Biochemist: The target is a GGDEF domain-containing protein from Nitrobacteraceae, possibly just one domain of it, and the binder is a nanobody.

Target sequence: MNDLHAWLSQQHHGLRTFRTFQQKLETLGRDDPAQRGLCRLLSGLVGSYIEAFDEAPLPVEIAEGAYHRLLTLVESIDLNADAHRRLADINRVAESRLWR

Starting nanobody: EVQLVESGGRLVRTGGSLRLSCAASGFISSIQVIGWFRQAPGKEREVVAAIYPSFDVTWHADFVKGRFTISRDNAKNTVYLQMNSLKPEDTAVYYCAANVGPGGFKASHIDYWGQGTQVTVSS

Structure prediction before any mutation:
């Protein structure tokens, strides 16, 4: 997650960044079964945003907001945490929205 | 449960101006995005402009930028499209459209359409 956050922090705010982020999540979840649930939830959150704006109007303000919300969320996640912290992170992702 | 009613379409000369209105009613607090599409004869519907109410931000397609302006009057639950410097290629049926769900503001995913209002720009 630190490497993923660092990568994300240097990206443009366009949909391509979000698609690439999804690909990185897929790899991370495949390589570490203990993190798979969190990676799938994050991928679903990002996927909903991509679906809403792929080939659709995307105001700069919404794009910037979604990027910063994702960056903050990813910064808050501890992939090395025990089961209780991991459950809290999963629930926080499940309650998050990137653009609404 | 959202109803959209357009008005204001008519014949205007090239270079003229026109304002379209879209009155929204029903469960309008659920609208995530509302705006305008147009369809010229023999063409597919294309997005013209949109407002995202929760963010109070607007978006305009490049082909109308500087000429068309979307706006809203929250007291009247009405969205407007001010069209200036009209060209013959702006001739189309203009549709008000809105989404309440997570779908994008694209023709294949629109939750609610108005009936359309014809705009004709003569040379």
């Amino acid at each position: 997650m630190n490497d993923l956050h660092a990568w994300l922090s240097q990206q443009h705010h366009g949909l391509r960044t979000f698609r690439t982020f999804q690909q990185k999540l897929e790899t991370l979840g495949r390589d570490d079964p203990a993190q798979r649930g969190l990676c799938r939830l994050l991928s679903g959150l990002v996927g909903s945003y991509i679906e809403a704006f792929d080939e659709a109007p995307l105001p700069v303000e919404i794009a910037e907001g979604a990027y910063h919300r994702l960056l903050t969320l990813v910064e808050s996640i501890d992939l090395n945490a025990d089961a209780h912290r991991r459950l809290a992170d999963i629930n926080r992702v499940a309650e998050s929205r990137l653009w609404r | 449960e959202v109803q959209l009613v357009e008005s204001g379409g008519r014949l205007v000369r090239t270079g003229g101006s026109l304002r379209l209105s879209c009155a929204a009613s029903g469960f309008i607090s659920s609208i995530q995005v509302i705006g305008w599409f147009r369809q010229a004869p023999g063409k597919e519907r294309e997005v013209v402009a949109a407002i995202y109410p929760s963010f109070d931000v607007t978006w305009h397609a490049d082909f109308v930028k500087g000429r068309f302006t979307i706006s809203r009057d929250n007291a009247k639950n009405t969205v407007y499209l001010q069209m200036n410097s009209l060209k013959p290629e702006d001739t189309a049926v203009y549709y008000c459209a809105a989404n309440v769900g997570p779908g994008g503001f694209k023709a294949s995913h629109i939750d609610y359409w108005g009936q359309g209002t014809q705009v004709t720009v003569s040379s």

Where do they meet?

Structural biologist: Around the target's residues 51 to 62, a loop with helix on either side, and its C-terminal tail. Numbering is sequential along each chain, with no antibody scheme. All structures and binding outcomes here are computed, not measured.

Biochemist: Does Y52I give the target a stronger partner than the starting nanobody?

Structural biologist: No, a far weaker one is predicted. In CDR2, Y52 lies against target F53, P59, I62 and W99 and hydrogen-bonds to the target's P57 backbone. The isoleucine variant cannot be placed reliably; perhaps a branched chain cannot replace a flat ring here.

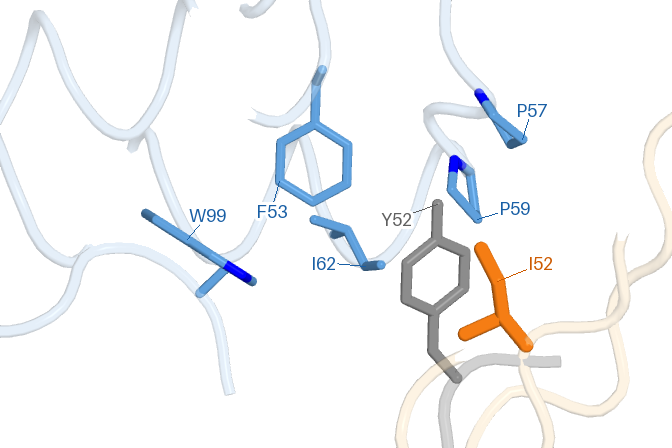
Y52I near target F53, P57, P59, I62 and W99, with the old side chain gray, the new one orange and target residues blue. In every panel, a dashed line is a polar contact in that particular model; the text follows the consensus of the predictions, so the two can differ.

Biochemist: Can I order W59L without worrying about losing binding?

Structural biologist: Yes, predicted binding holds steady in this background. Leucine keeps this CDR2 position's contacts with target P57 and P59, while hydrogen bonds shift elsewhere. The start remains the running best.

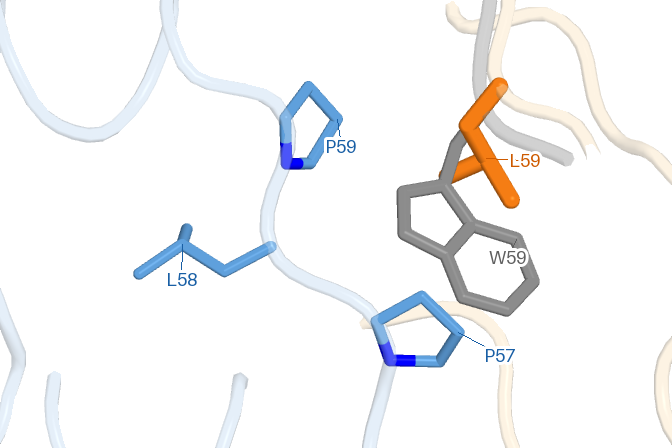
W59L beside target P57, L58 and P59.

Biochemist: After Y52W+G104Y, how well does the nanobody bind?

Structural biologist: Less well, by prediction. G104 in CDR3 only grazes target A52, and the variant gives no dependable structure. Either larger ring might crowd the interface, but their effects cannot be separated.

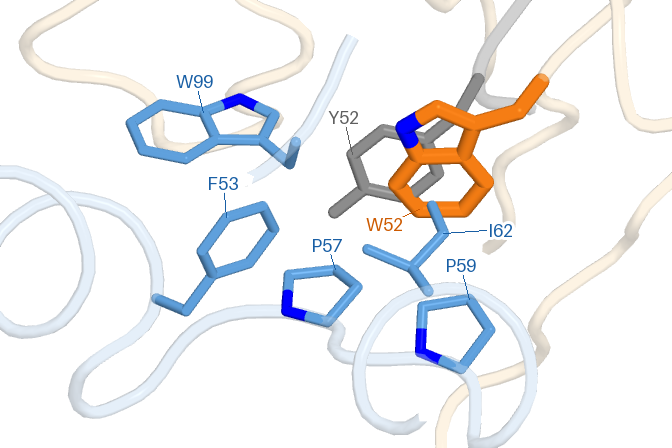
Y52W amid target F53, P57, P59, I62 and W99.

Biochemist: Does W59F+H109N make a stronger partner?

Structural biologist: No, a much weaker one is expected. W59 rests on target P57 and P59, and H109 in CDR3 hydrogen-bonds to target E51. Either contact may suffer, but the new arrangement is too uncertain to say.

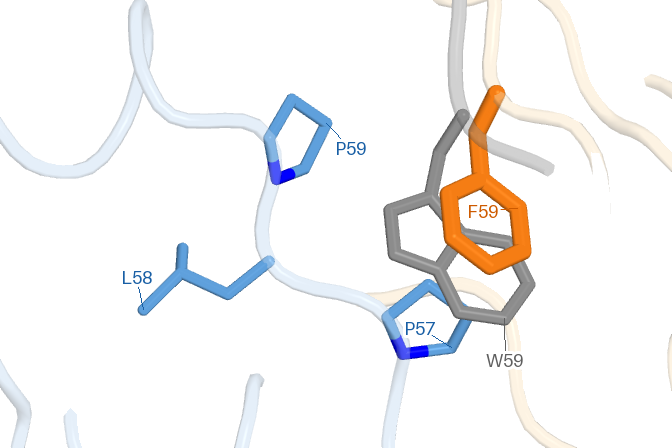
W59F beside target P57, L58 and P59.

Biochemist: Can I order F55Y without losing binding?

Structural biologist: Yes, binding is predicted to improve, making this the running best. The CDR2 ring stays against target I62 and W99, loses its contact with target R100, and gains a hydrogen bond to the target's W99 backbone. The added hydroxyl plausibly anchors the tail.

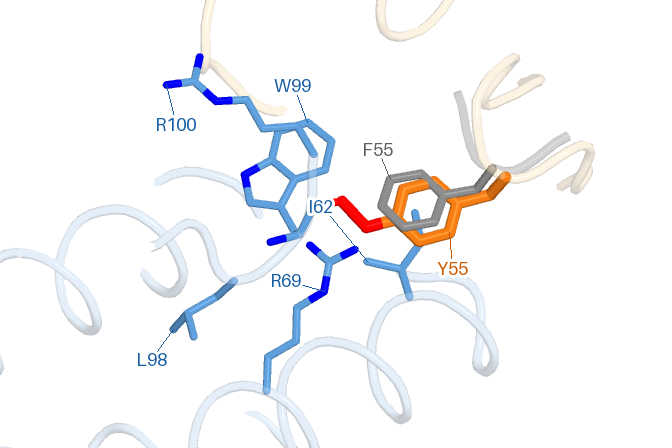
F55Y near target I62, W99 and R100.

Biochemist: How well does it bind after Q32W?

Structural biologist: Less well, the prediction says. This CDR1 residue leaves target R100 for target F53 and W99, while the binder's Y52 loses touch with that tryptophan. The bulky ring may compete for surface already covered.

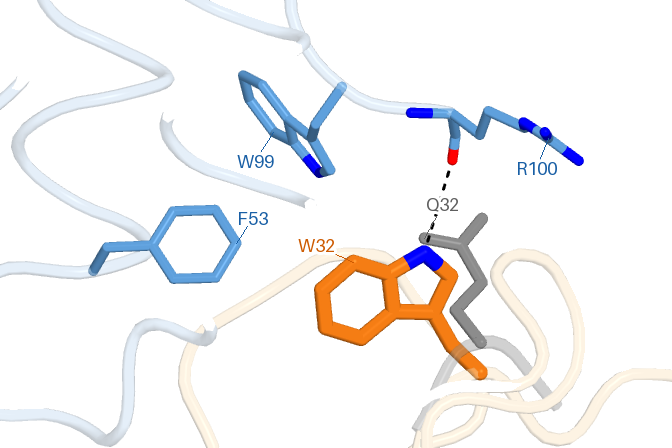
Q32W near target F53, W99 and R100.

Biochemist: Does P102S give a stronger partner than the running best?

Structural biologist: No, an equivalent one is predicted. Proline and serine at this CDR3 position both merely skim target A52, W99 and R100, so little seems at stake.

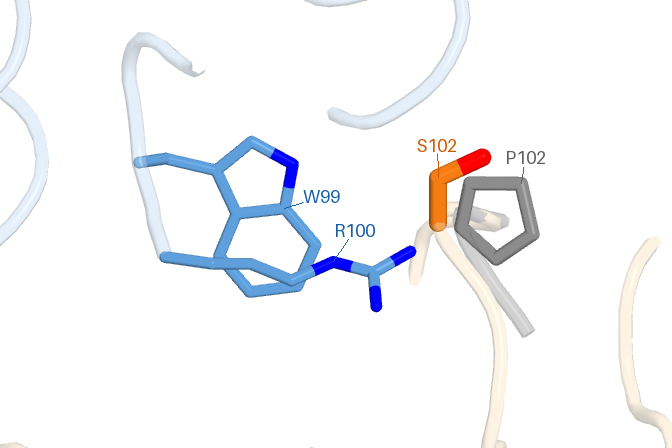
P102S beside target W99 and R100.

Biochemist: Can I order Y52F without sacrificing binding?

Structural biologist: Yes, computed binding improves, and it joins F55Y in the running best. Phenylalanine keeps the contacts with target F53, P59, I62 and W99 but gives up the bond to the target's P57 backbone. In such greasy surroundings, burying a hydroxyl may cost more than its bond repays.

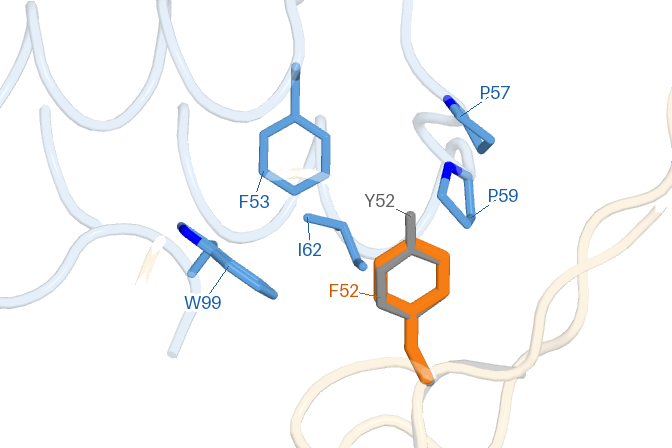
Y52F amid target F53, P57, P59, I62 and W99.

Biochemist: After Y55L, how well does it bind?

Structural biologist: Far less well, by prediction. Leucine still touches target I62 but loses both the packing and the hydrogen bond at target W99. It probably lacks the reach, as well as the hydroxyl, to hold the tail.

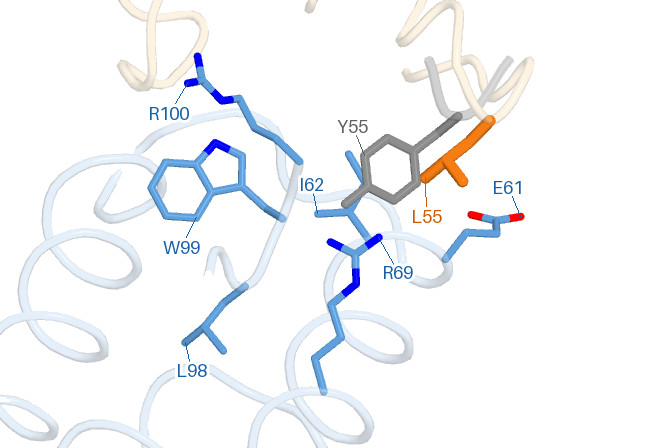
Y55L near target E61, I62, W99 and R100.

Biochemist: Does F105I make a stronger partner?

Structural biologist: No, a weaker one is expected. Either side chain at this CDR3 position meets target P57, so the contacts alone don't explain it. Aromatic faces stack well on proline, which isoleucine may fail to imitate.

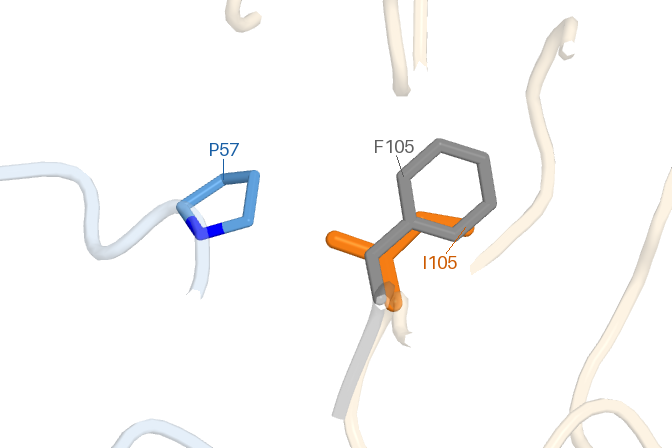
F105I beside target P57.

Biochemist: Is P102L safe to order without losing binding?

Structural biologist: Yes, modelled binding holds steady. Leucine reaches target R97, W99 and R100, while the binder's Y55 shifts its hydrogen bond from the target's W99 backbone to that of R100. The extra contact brings no evident gain, so proline stays.

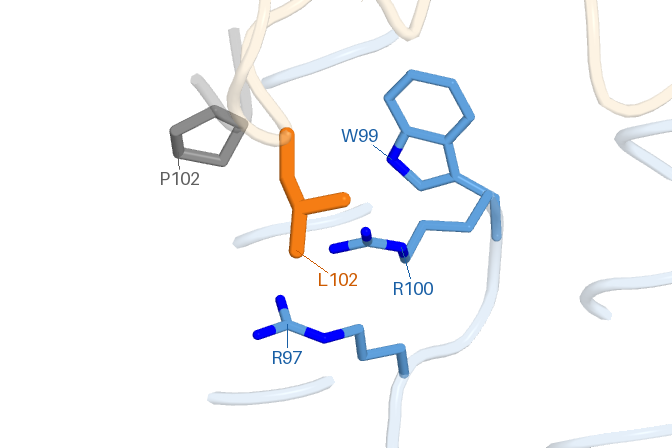
P102L near target R97, W99 and R100.

Biochemist: How does it bind after F52Y+P102F?

Structural biologist: Less well, as predicted. Y52 regains the bond to the target's P57 backbone but loses target F53 and W99, while F102 lies against target R97, W99 and R100. The earlier comparison at position 52 makes the hydroxyl a suspect, though F102 may contribute.

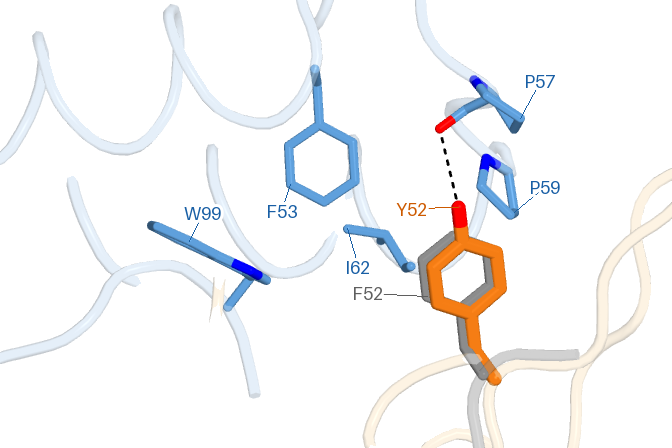
F52Y amid target F53, P57, P59, I62 and W99.

Biochemist: Does G104N+K106R give the target a stronger partner?

Structural biologist: No, a comparable one is predicted, and neither mutation is kept. Asparagine retains the backbone hydrogen bond with target A52 and adds packing there. Arginine, like lysine, bonds to the target's E51 and D54 backbone, but loses target A56. Preserving those bonds may be what matters.

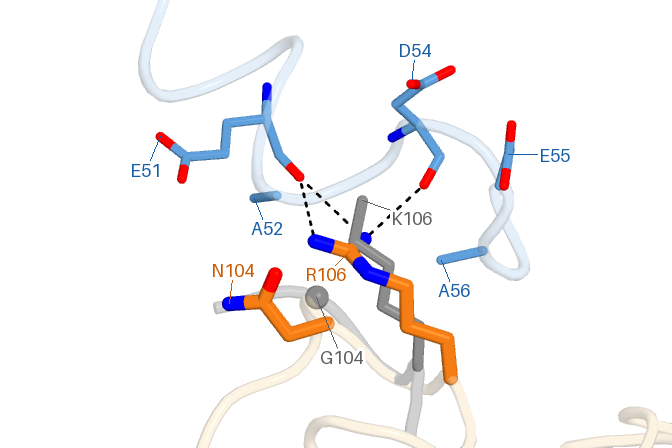
G104N+K106R near target E51, A52, D54 and A56.

Biochemist: Can I order W59L on the present running best without losing binding?

Structural biologist: No, predicted binding drops sharply. Tryptophan touches target P57 and leucine touches target P57, L58 and P59, so the contacts don't account for the loss. A mutation tolerated at the start fares differently alongside F52 and Y55.

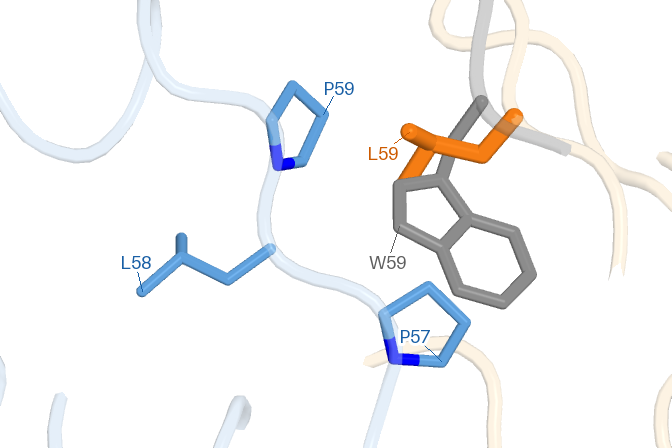
W59L beside target P57, L58 and P59.

Biochemist: After P102V, how well does it bind?

Structural biologist: Less well, by computation. Valine, like proline, hardly meets the target. The binder's F52 and Y55 lose their packing and hydrogen bond, respectively, at target W99, but G104N+K106R tolerates those same losses, so the cause is unclear.

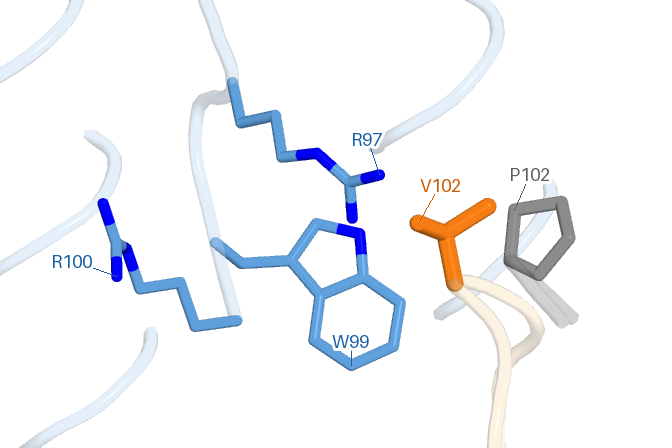
P102V near target R97, W99 and R100.

Biochemist: Does V57A+G103P make a stronger partner?

Structural biologist: Yes, a stronger one is predicted, and both enter the running best. Alanine in CDR2 keeps valine's contacts with target P59 and E61. In CDR3, where glycine scarcely touches anything, proline settles against target F53 and W99. The binder's F52 loses target W99, while its Q32 and S54 gain hydrogen bonds to target R100. Proline may fill space and stiffen the loop, but neither mutation is tested alone.

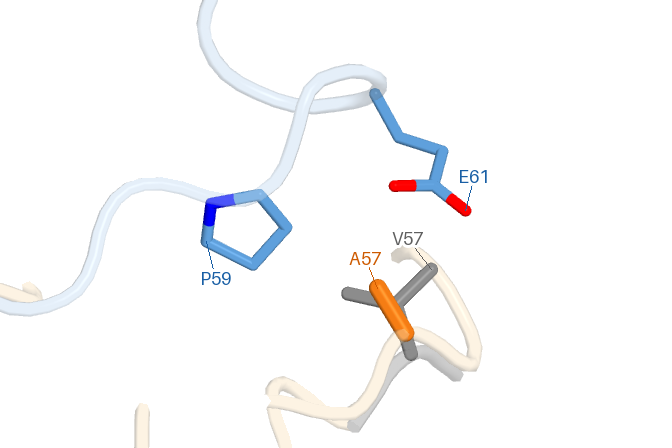
V57A beside target P59 and E61.

Biochemist: Can I order Y55F+P103G without worrying about binding?

Structural biologist: No, a large drop is expected. Phenylalanine cannot make tyrosine's bond to the target's R100 backbone, and glycine gives up the packing on target F53 and W99. The binder's Q32 and S54 also release target R100. Both reversions may loosen the tail.

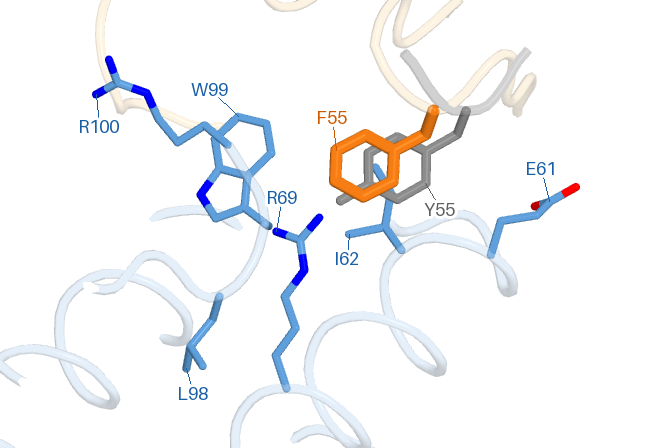
Y55F near target E61, I62, W99 and R100.

Biochemist: How well does it bind after P102I?

Structural biologist: About as well as before, by prediction. Isoleucine and proline both lean on target W99, apparently to similar effect, so the running best stands.

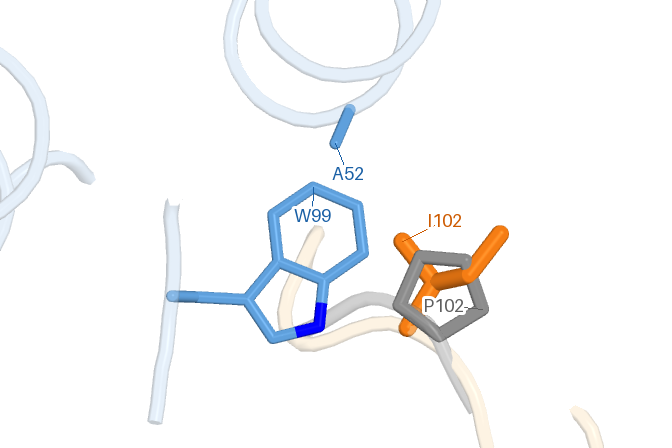
P102I beside target A52 and W99.

Biochemist: Which variant is best overall?

Structural biologist: Y52F+F55Y+V57A+G103P, predicted to bind far better than the start, with a confidently modelled interface.

Its sequence: EVQLVESGGRLVRTGGSLRLSCAASGFISSIQVIGWFRQAPGKEREVVAAIFPSYDATWHADFVKGRFTISRDNAKNTVYLQMNSLKPEDTAVYYCAANVGPPGFKASHIDYWGQGTQVTVSS

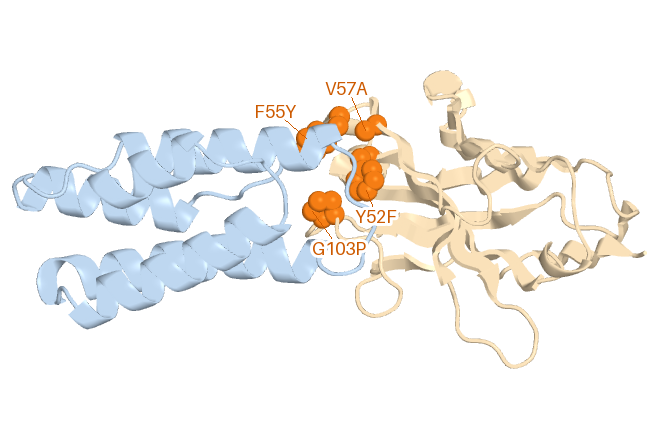
The whole complex, with the target pale blue, the binder pale orange and the side chains of Y52F+F55Y+V57A+G103P as orange spheres.

Biochemist: What does this target want from a binder?

Structural biologist: The predictions favor rings over its hydrophobic patch, bordered by hydrogen bonds, mostly to its backbone. In CDR2, that means phenylalanine at 52 against target P59 and I62, tyrosine at 55 to bond to the tail, and tryptophan at 59 on target P57. In CDR3, they favor phenylalanine at 105 on that same proline, and proline at 103 against target F53 and W99, paired with a small alanine at binder position 57. The binder's K106 and H109 supply polar contacts around target E51, while its Q32 and S54 hold target R100.

They argue against aliphatic replacements for the binder's rings at 52, 55, 59 and 105, and against tryptophan at 32. Binder position 102 accepts serine, leucine or isoleucine, though not valine, and added contact there brings no predicted gain.